# Fitting an antibody Fv to a DUF3833 protein from Aureimonas

A phenylalanine on one strand of the target, met by all three heavy-chain CDRs of the starting antibody, is the landmark of this site. The target is a DUF3833 domain-containing protein from Aureimonas. However plausible, the structures and binding effects described here are computed, not measured.

Target: MKRRALCGAALAVSLGLLALPARAADDFSLRSFFAGHSVSGGEIRTLGLFRERFTARFEGQAKGDALDLDERFRFEDGPRLQRWHLVERGGRVTGTVETEDGEGKLQGPFPVSGTSGPDGAVLAYRGIAPGGGRWRFDFRHTITPRTDGTAGNRVRISRFGLPLAGARVTFAKSEAALAPHLADP

Starting Fv: VH: EVQLVESGAEVKKPGSSVKVSCKASGDTFTRYLISWVRQAPGQGLEWMGGIAVSDGATNYAQKFQGRVTITADESTSTAYMELSSLRSEDTAVYYCARANYYGKAISLDLLKFDVWGQGTTVTVSS VL: QSALTQPASVSGSLGQSVTISCTGSSSKGVYLVAVSWYQQHPGKAPNLMIYDNDRSSGVSNRFSGSKSGNTASLTISGLQAEDEADYYCSSLDSKNNWVFGGGTKLTVL

Co-folded model of the target and the binder:
Amino acid sequence: MKRRALCGAALAVSLGLLALPARAADDFSLRSFFAGHSVSGGEIRTLGLFRERFTARFEGQAKGDALDLDERFRFEDGPRLQRWHLVERGGRVTGTVETEDGEGKLQGPFPVSGTSGPDGAVLAYRGIAPGGGRWRFDFRHTITPRTDGTAGNRVRISRFGLPLAGARVTFAKSEAALAPHLADP
Amino acid sequence: EVQLVESGAEVKKPGSSVKVSCKASGDTFTRYLISWVRQAPGQGLEWMGGIAVSDGATNYAQKFQGRVTITADESTSTAYMELSSLRSEDTAVYYCARANYYGKAISLDLLKFDVWGQGTTVTVSS
Amino acid sequence: QSALTQPASVSGSLGQSVTISCTGSSSKGVYLVAVSWYQQHPGKAPNLMIYDNDRSSGVSNRFSGSKSGNTASLTISGLQAEDEADYYCSSLDSKNNWVFGGGTKLTVL
Repeated sequence: MKRRALCGAALAVSLGLLALPARAADDFSLRSFFAGHSVSGGEIRTLGLFRERFTARFEGQAKGDALDLDERFRFEDGPRLQRWHLVERGGRVTGTVETEDGEGKLQGPFPVSGTSGPDGAVLAYRGIAPGGGRWRFDFRHTITPRTDGTAGNRVRISRFGLPLAGARVTFAKSEAALAPHLADP
Repeated sequence: EVQLVESGAEVKKPGSSVKVSCKASGDTFTRYLISWVRQAPGQGLEWMGGIAVSDGATNYAQKFQGRVTITADESTSTAYMELSSLRSEDTAVYYCARANYYGKAISLDLLKFDVWGQGTTVTVSS
Repeated sequence: QSALTQPASVSGSLGQSVTISCTGSSSKGVYLVAVSWYQQHPGKAPNLMIYDNDRSSGVSNRFSGSKSGNTASLTISGLQAEDEADYYCSSLDSKNNWVFGGGTKLTVL
């Protein structure tokens, strides 16, 4: 059988045509995901022992490269606020976070650094946990978009490199989109 | 105030098991991390493991993994430690101790054992 | 052997100050994220004195804690006869197991 006259020109045109629509539809950014209203549900586990579930509501305002984002947690013992100011530029993320402590006072701003791209984002900062006190921890958020339009966030919480806690969180653009993921703690 | 009262002294033969109880009073038991710490005669303190009472999660020191079982009963505010396959080296005083986890924020206060039981002497002899 | 190193003994005269050290082993993966100090009199359960740099409720201000790098220190000022006891430091290892130092016997002269 003969396979030498496959005409690469027609194949090259076909490949170029197929690539354009899919790529334009799938790009992730923190600004595009968190602009407007979004929601989350998650669970923290501390020292492999203590488990706490929570939800949050997000209100984001994107302007140019910047995102201002209010994250309003609901824990069993009450609400907590985290307030982000993030700038995405050239695949880098910079900014700040302010975090409500156990006495209801916003602490910070804490410097945030990270990366972002179409495959997700990584954010890192040293600060307090929502509802926390005097202790500082290193937070590393790894955010990965999913094909259903939600995003996962795996949080590593450490001090001096010692992993002390972790969280698994799902972000969604609506309560309806979040609901299937709440059954998977 | 908050107290931890342990069960009485035990004399055991090698190869058997012992189960020590630790009854809490005065506070909300479900917020406790209960740890078990032993002290052989003339020796220092040795952490064996602990339990987060709220969801029954346990963590055991590697040395005791497979021999120790820690449980809690919320209805009686009592934690238990069972050590199996006893040897003479297990002769020690066994303490329960608590860290009070107020628990919606991550805290290193889990490192502070601020209430201790009186200790339970376990003697393993043939 | 303990991954937290303490001197086996220290001594001091009435009214003096002593310092007890506790050093984590970075080669064994023990970093002092926070340190607790316990006092134990003979035949008694341990008693929490200091966690990190804060005194436990009811503990005299003669007791203070500090930390520099991977070494924590317990300082007892104005030594009294009742301070004669064993002292243990405690922290976490790299697997989140609680660890204690080998203990330090304080003798008051």

Antibody residues carry H: or L: for the heavy or light chain, target residues have no prefix, and numbering is sequential along each chain. Initially, the heavy chain covers Leu49 and Phe50 and extends CDR-H3 toward Phe137 and Ile157, while the light chain meets Leu47, Trp135 and Leu162.

## 1. Position L:28

The candidate has asparagine in place of L:Lys28, a CDR-L1 residue with no persistent target contact. It is predicted to stabilize the complex and becomes the working design. The asparagine makes no lasting contact either. A backbone hydrogen bond appears between H:Ala105 and Glu52, but local contacts do not explain the gain.

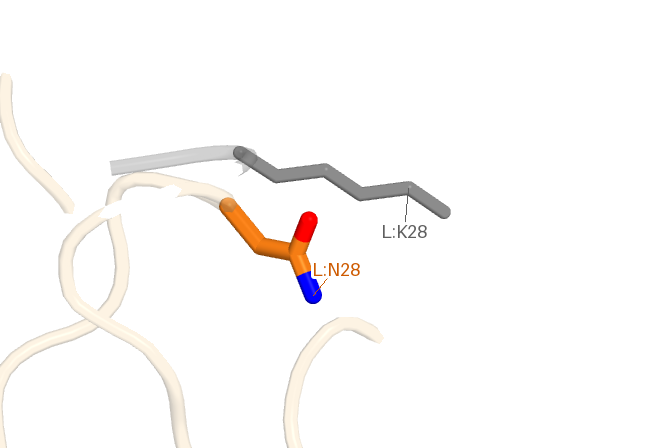
Asparagine (orange) in place of L:Lys28 (gray), with no target residue (otherwise blue) near enough to draw. Throughout, dashed lines are the polar contacts of just the one model drawn; a bond that most other predictions lack is treated as absent in the text.

## 2. Position L:34

Methionine goes in place of L:Ala34, which rests against Trp135 from CDR-L1. This is inferior by the score, so alanine stays. Methionine still meets Trp135, but L:Tyr51 loses that ring and L:Val33 loses its backbone hydrogen bond to Arg159. The longer side chain probably crowds its neighbors.

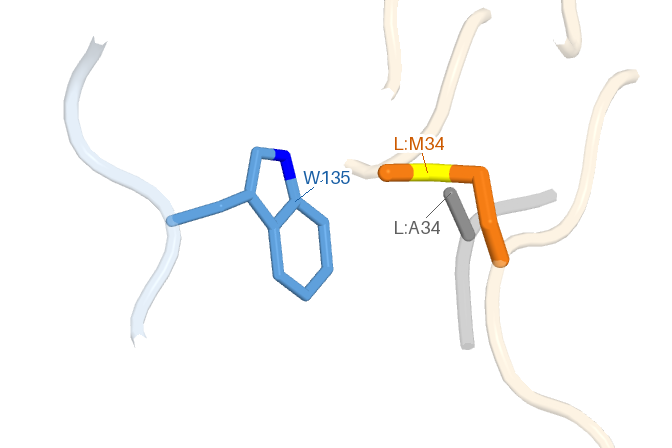
Methionine in place of L:Ala34, beside Trp135.

## 3. Position L:96

In CDR-L3, tryptophan stands in place of L:Asn96, which touches Leu47 and hydrogen-bonds to the Pro163 backbone. The replacement is predicted to be severely damaging and is dropped. Tryptophan keeps these contacts and adds Gly48, but the pose shifts, and CDR-H3 loses polar links to Thr46, Glu52 and Asp77. Accommodating the indole seems to displace the antibody.

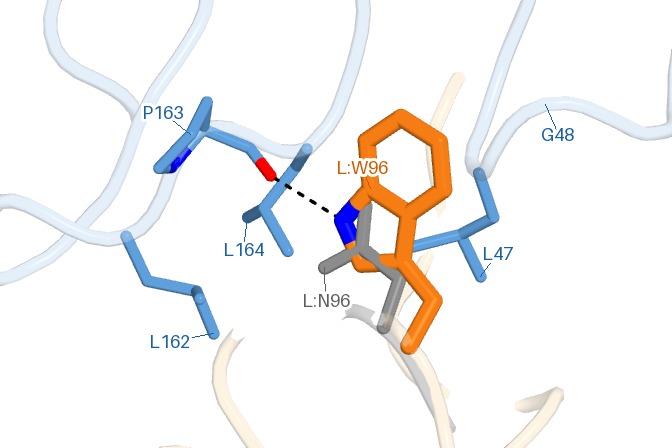
Tryptophan in place of L:Asn96, with Leu47, Gly48 and Pro163.

## 4. Position H:101

This candidate carries leucine in place of H:Tyr101, a CDR-H3 partner of Phe50. It is predicted to destabilize the complex, and tyrosine remains. Leucine reaches Phe50, but H:Leu110 no longer does. A flat ring may organize this hydrophobic cluster better than a branched chain.

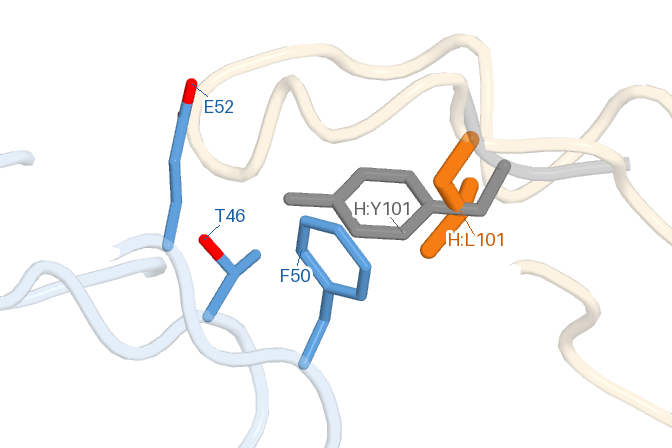
Leucine in place of H:Tyr101, with Thr46, Phe50 and Glu52.

## 5. Position H:105

Aspartate is tried in place of H:Ala105, which ties CDR-H3 to Thr46 and Glu52 through backbone hydrogen bonds. The candidate is far inferior by the score and is discarded. It cannot be placed reliably on the target, so its contacts are unknown. Repulsion from Glu52 and the cost of burying a carboxylate are plausible causes.

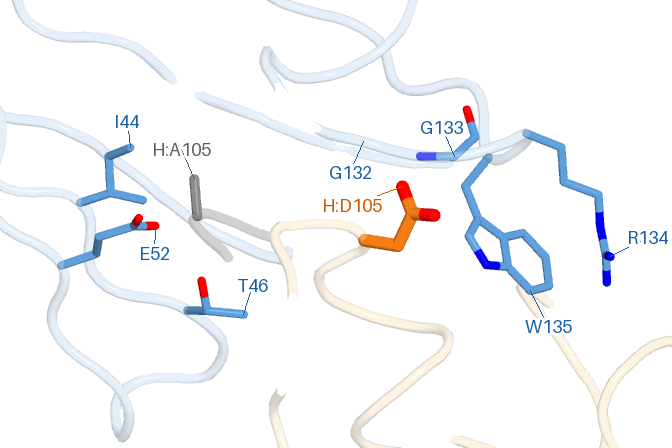
Aspartate in place of H:Ala105, overlaid on the earlier pose, with Ile44, Thr46 and Glu52.

## 6. Position H:106

Here tryptophan sits in place of H:Ile106, which nestles among Ala129, Phe137 and Ile157. The replacement is predicted to be damaging and is not kept. Tryptophan retains Ala129 and Ile157 and adds Ile44 and Pro130, but loses Phe137; H:Lys104 picks up Phe75 and Pro130. Shape apparently matters more in this hydrophobic patch than added surface.

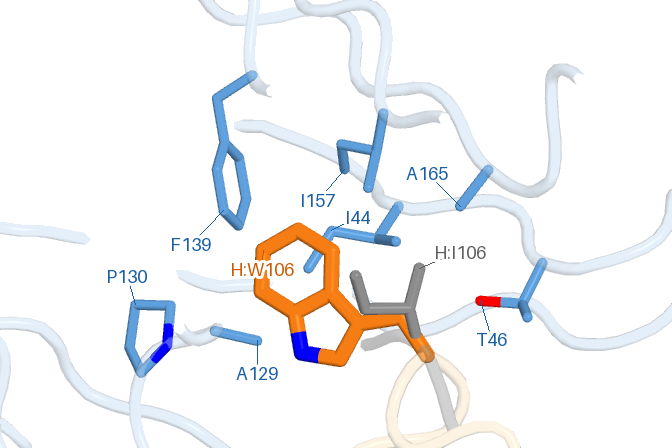
Tryptophan in place of H:Ile106, with Ile44, Ala129, Pro130 and Ile157.

## 7. Position H:105

Proline goes in place of H:Ala105, the residue with backbone hydrogen bonds to Thr46 and Glu52. This is predicted to be advantageous and enters the working design. The Thr46 bond survives, the Glu52 bond goes, and the ring meets Phe75. Proline probably supplies compact nonpolar surface while restraining the loop in a suitable conformation.

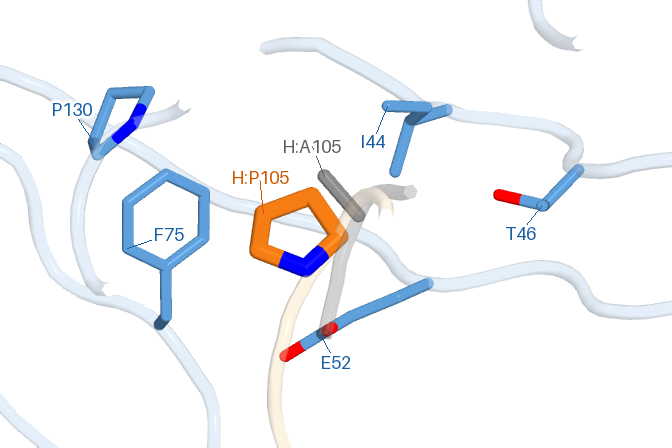
Proline in place of H:Ala105, with Thr46, Glu52 and Phe75.

## 8. Position H:58

In CDR-H2, phenylalanine stands in place of H:Thr58, which only grazes Leu49. The candidate is inferior by the score, so threonine stays. The ring hardly engages Leu49 either, while H:Asn59 loses Leu49, H:Leu108 loses Arg159, and L:Lys67 approaches the likewise positive Arg159. The bulk may disturb the fit without offering compensation.

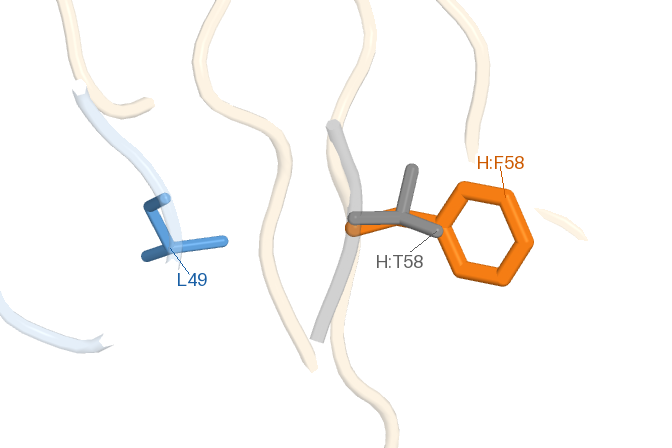
Phenylalanine in place of H:Thr58, near Leu49.

## 9. Position H:31

The candidate has threonine in place of H:Arg31, whose salt bridge links CDR-H1 to Glu76. It is predicted to be tolerated, with essentially no change, and the working design keeps arginine. Threonine gives up the bridge and merely brushes Phe50. That ion pair probably contributes little, as is common when water competes for the charges.

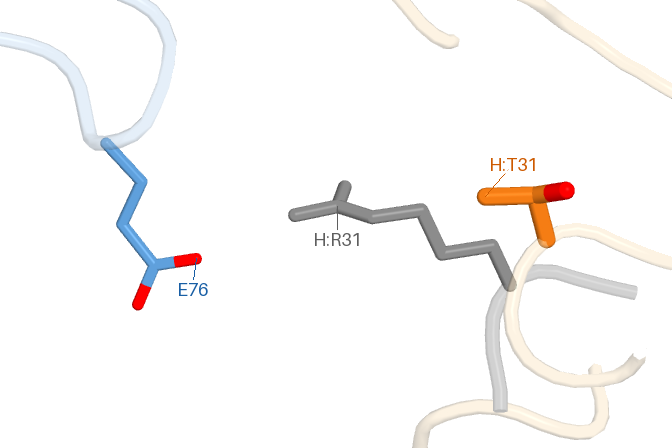
Threonine in place of H:Arg31, with Glu76.

## 10. Position H:105

Serine is tried in place of H:Pro105, which touches Phe75 and makes a backbone hydrogen bond to Thr46. It is predicted to destabilize the complex, and proline stays. Serine instead lies against Gly131 and hydrogen-bonds to the backbone of Pro130 and Gly132. These bonds apparently fail to repay the loss of proline's contacts and rigidity.

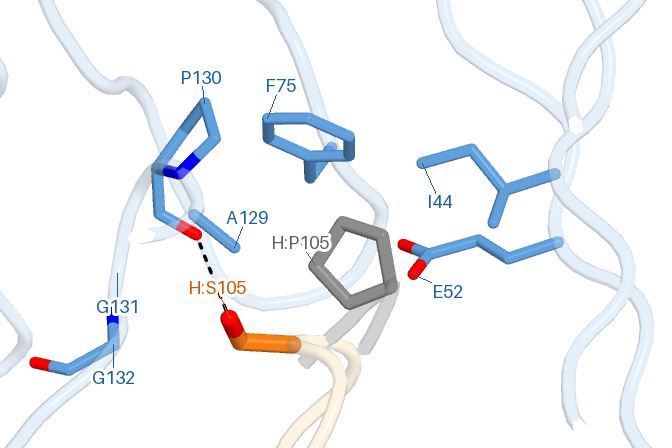
Serine in place of H:Pro105, with Phe75, Pro130, Gly131 and Gly132.

## 11. Position H:101

Methionine goes in place of H:Tyr101, the ring beside Phe50. By the score this candidate is inferior, and it is set aside. Methionine maintains the Phe50 contact, as leucine does. With both falling short, the likely preference is for an aromatic partner, although a role for the tyrosine hydroxyl is not excluded.

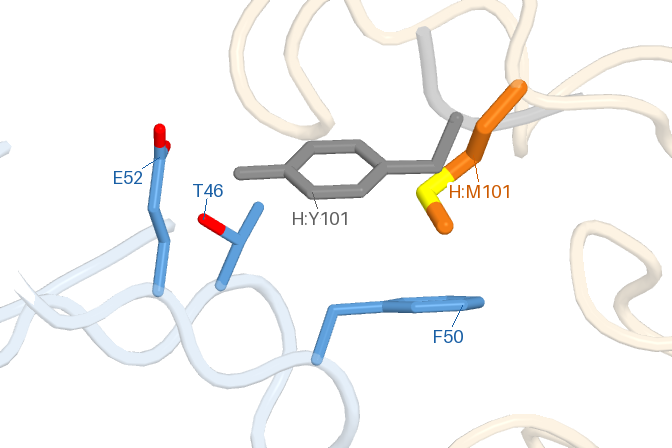
Methionine in place of H:Tyr101, with Thr46, Phe50 and Glu52.

## 12. Position H:105

This candidate carries tyrosine in place of H:Pro105, the partner of Thr46 and Phe75. It is predicted to destabilize the complex greatly and is dropped. Tyrosine spreads over Phe75, Asp77, Pro130 and Gly131, but the Thr46 bond disappears. Despite some gains nearby, H:Leu108 leaves Arg159, and L:Tyr31 and L:Leu92 leave Leu162. The large ring probably pries other parts of the interface apart.

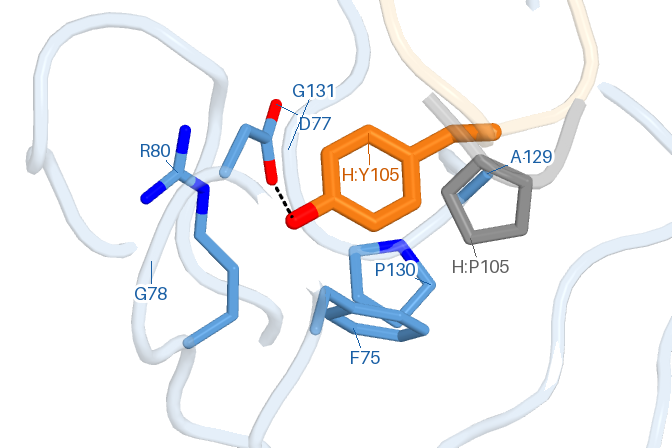
Tyrosine in place of H:Pro105, with Phe75, Asp77, Pro130 and Gly131.

## 13. Position H:57

Threonine sits in place of H:Ala57, which leans on Leu49 from CDR-H2. The candidate is superior by the score and becomes the working design. Leu49 remains the partner, so no new contact explains the gain. The slightly larger, branched side chain may simply fit the leucine more closely.

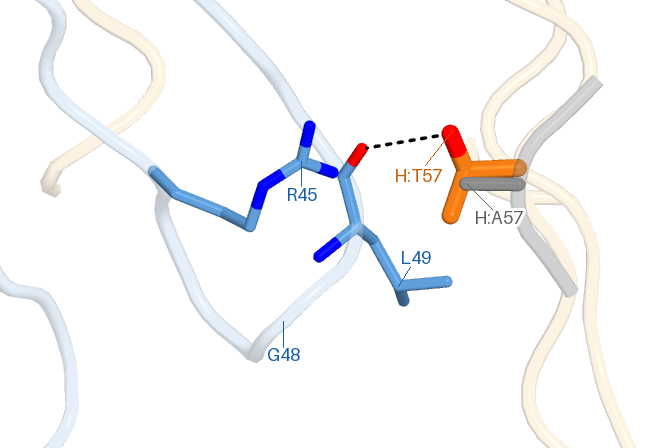
Threonine in place of H:Ala57, with Arg45, Gly48 and Leu49.

## 14. Position L:96

Histidine is tried in place of L:Asn96, which spans Leu47 and the Pro163 backbone. The replacement is predicted to be tolerated but neutral, so asparagine stays. Histidine preserves the packing and the hydrogen bond, although L:Trp98 loses Leu47. A modest polar ring seems to fit where tryptophan is too large.

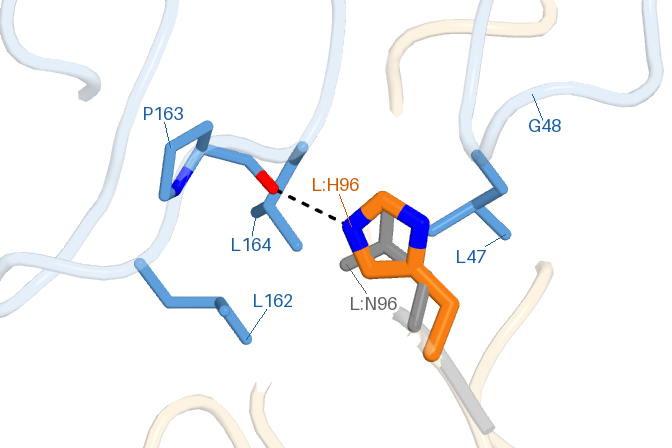
Histidine in place of L:Asn96, with Leu47 and Pro163.

## 15. Position L:31

In CDR-L1, phenylalanine stands in place of L:Tyr31, which covers Gly161 and Leu162. This is predicted to be damaging, and tyrosine is retained. Phenylalanine holds Leu162 but loses Gly161. The hydroxyl presumably extends the side chain's reach along this target loop.

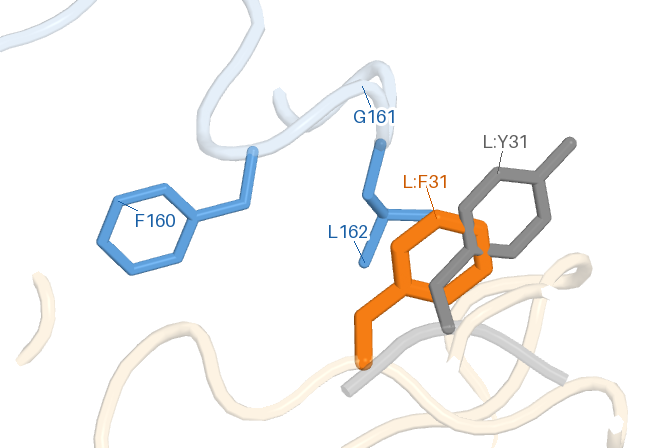
Phenylalanine in place of L:Tyr31, with Phe160, Gly161 and Leu162.

## The resulting design

The best design is candidate 13, which combines L:Asn28, H:Pro105 and H:Thr57. It is far superior to the start by the score, and its interface is modelled with confidence. In this model H:Pro105 lies against Thr46 and Phe50, so its earlier contact with Phe75 deserves some caution.

Final Fv: VH: EVQLVESGAEVKKPGSSVKVSCKASGDTFTRYLISWVRQAPGQGLEWMGGIAVSDGTTNYAQKFQGRVTITADESTSTAYMELSSLRSEDTAVYYCARANYYGKPISLDLLKFDVWGQGTTVTVSS VL: QSALTQPASVSGSLGQSVTISCTGSSSNGVYLVAVSWYQQHPGKAPNLMIYDNDRSSGVSNRFSGSKSGNTASLTISGLQAEDEADYYCSSLDSKNNWVFGGGTKLTVL

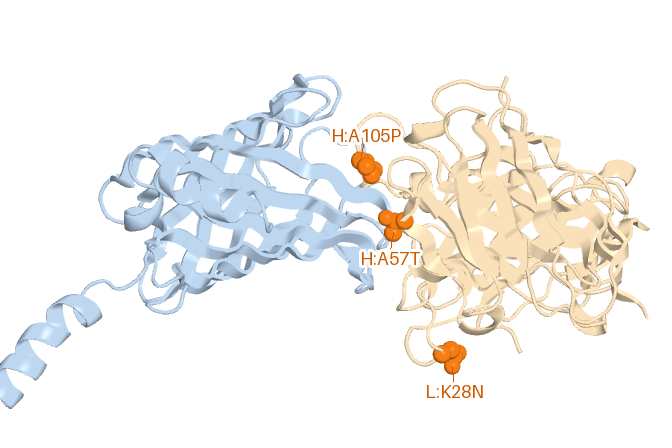
The whole final complex, with the target pale blue, the antibody pale orange, and side chains that differ from the start as orange spheres.

## What this target wants

The predictions favor closely fitted hydrophobic contacts centered on CDR-H3: tyrosine at H:101 against Phe50, compact and rigid proline at H:105, and isoleucine rather than a large ring at H:106 against Phe137 and Ile157. Around these, they favor threonine at H:57 on Leu49, tyrosine at L:31 over Gly161 and Leu162, a small residue at L:34, and a modest hydrogen-bond donor at L:96 for the Pro163 backbone. Asparagine is preferred to lysine at L:28 for unclear reasons.

Modelled salt bridges join H:Asp55 to Arg51, H:Lys104 to Glu52 and Asp77, and L:Asp54 to Arg134, though no candidate tests them. The predictions disfavor aspartate or serine at H:105, leucine or methionine at H:101, and large side chains at H:58, H:105, H:106, L:34 and L:96, where added bulk tends to cost contacts already in place.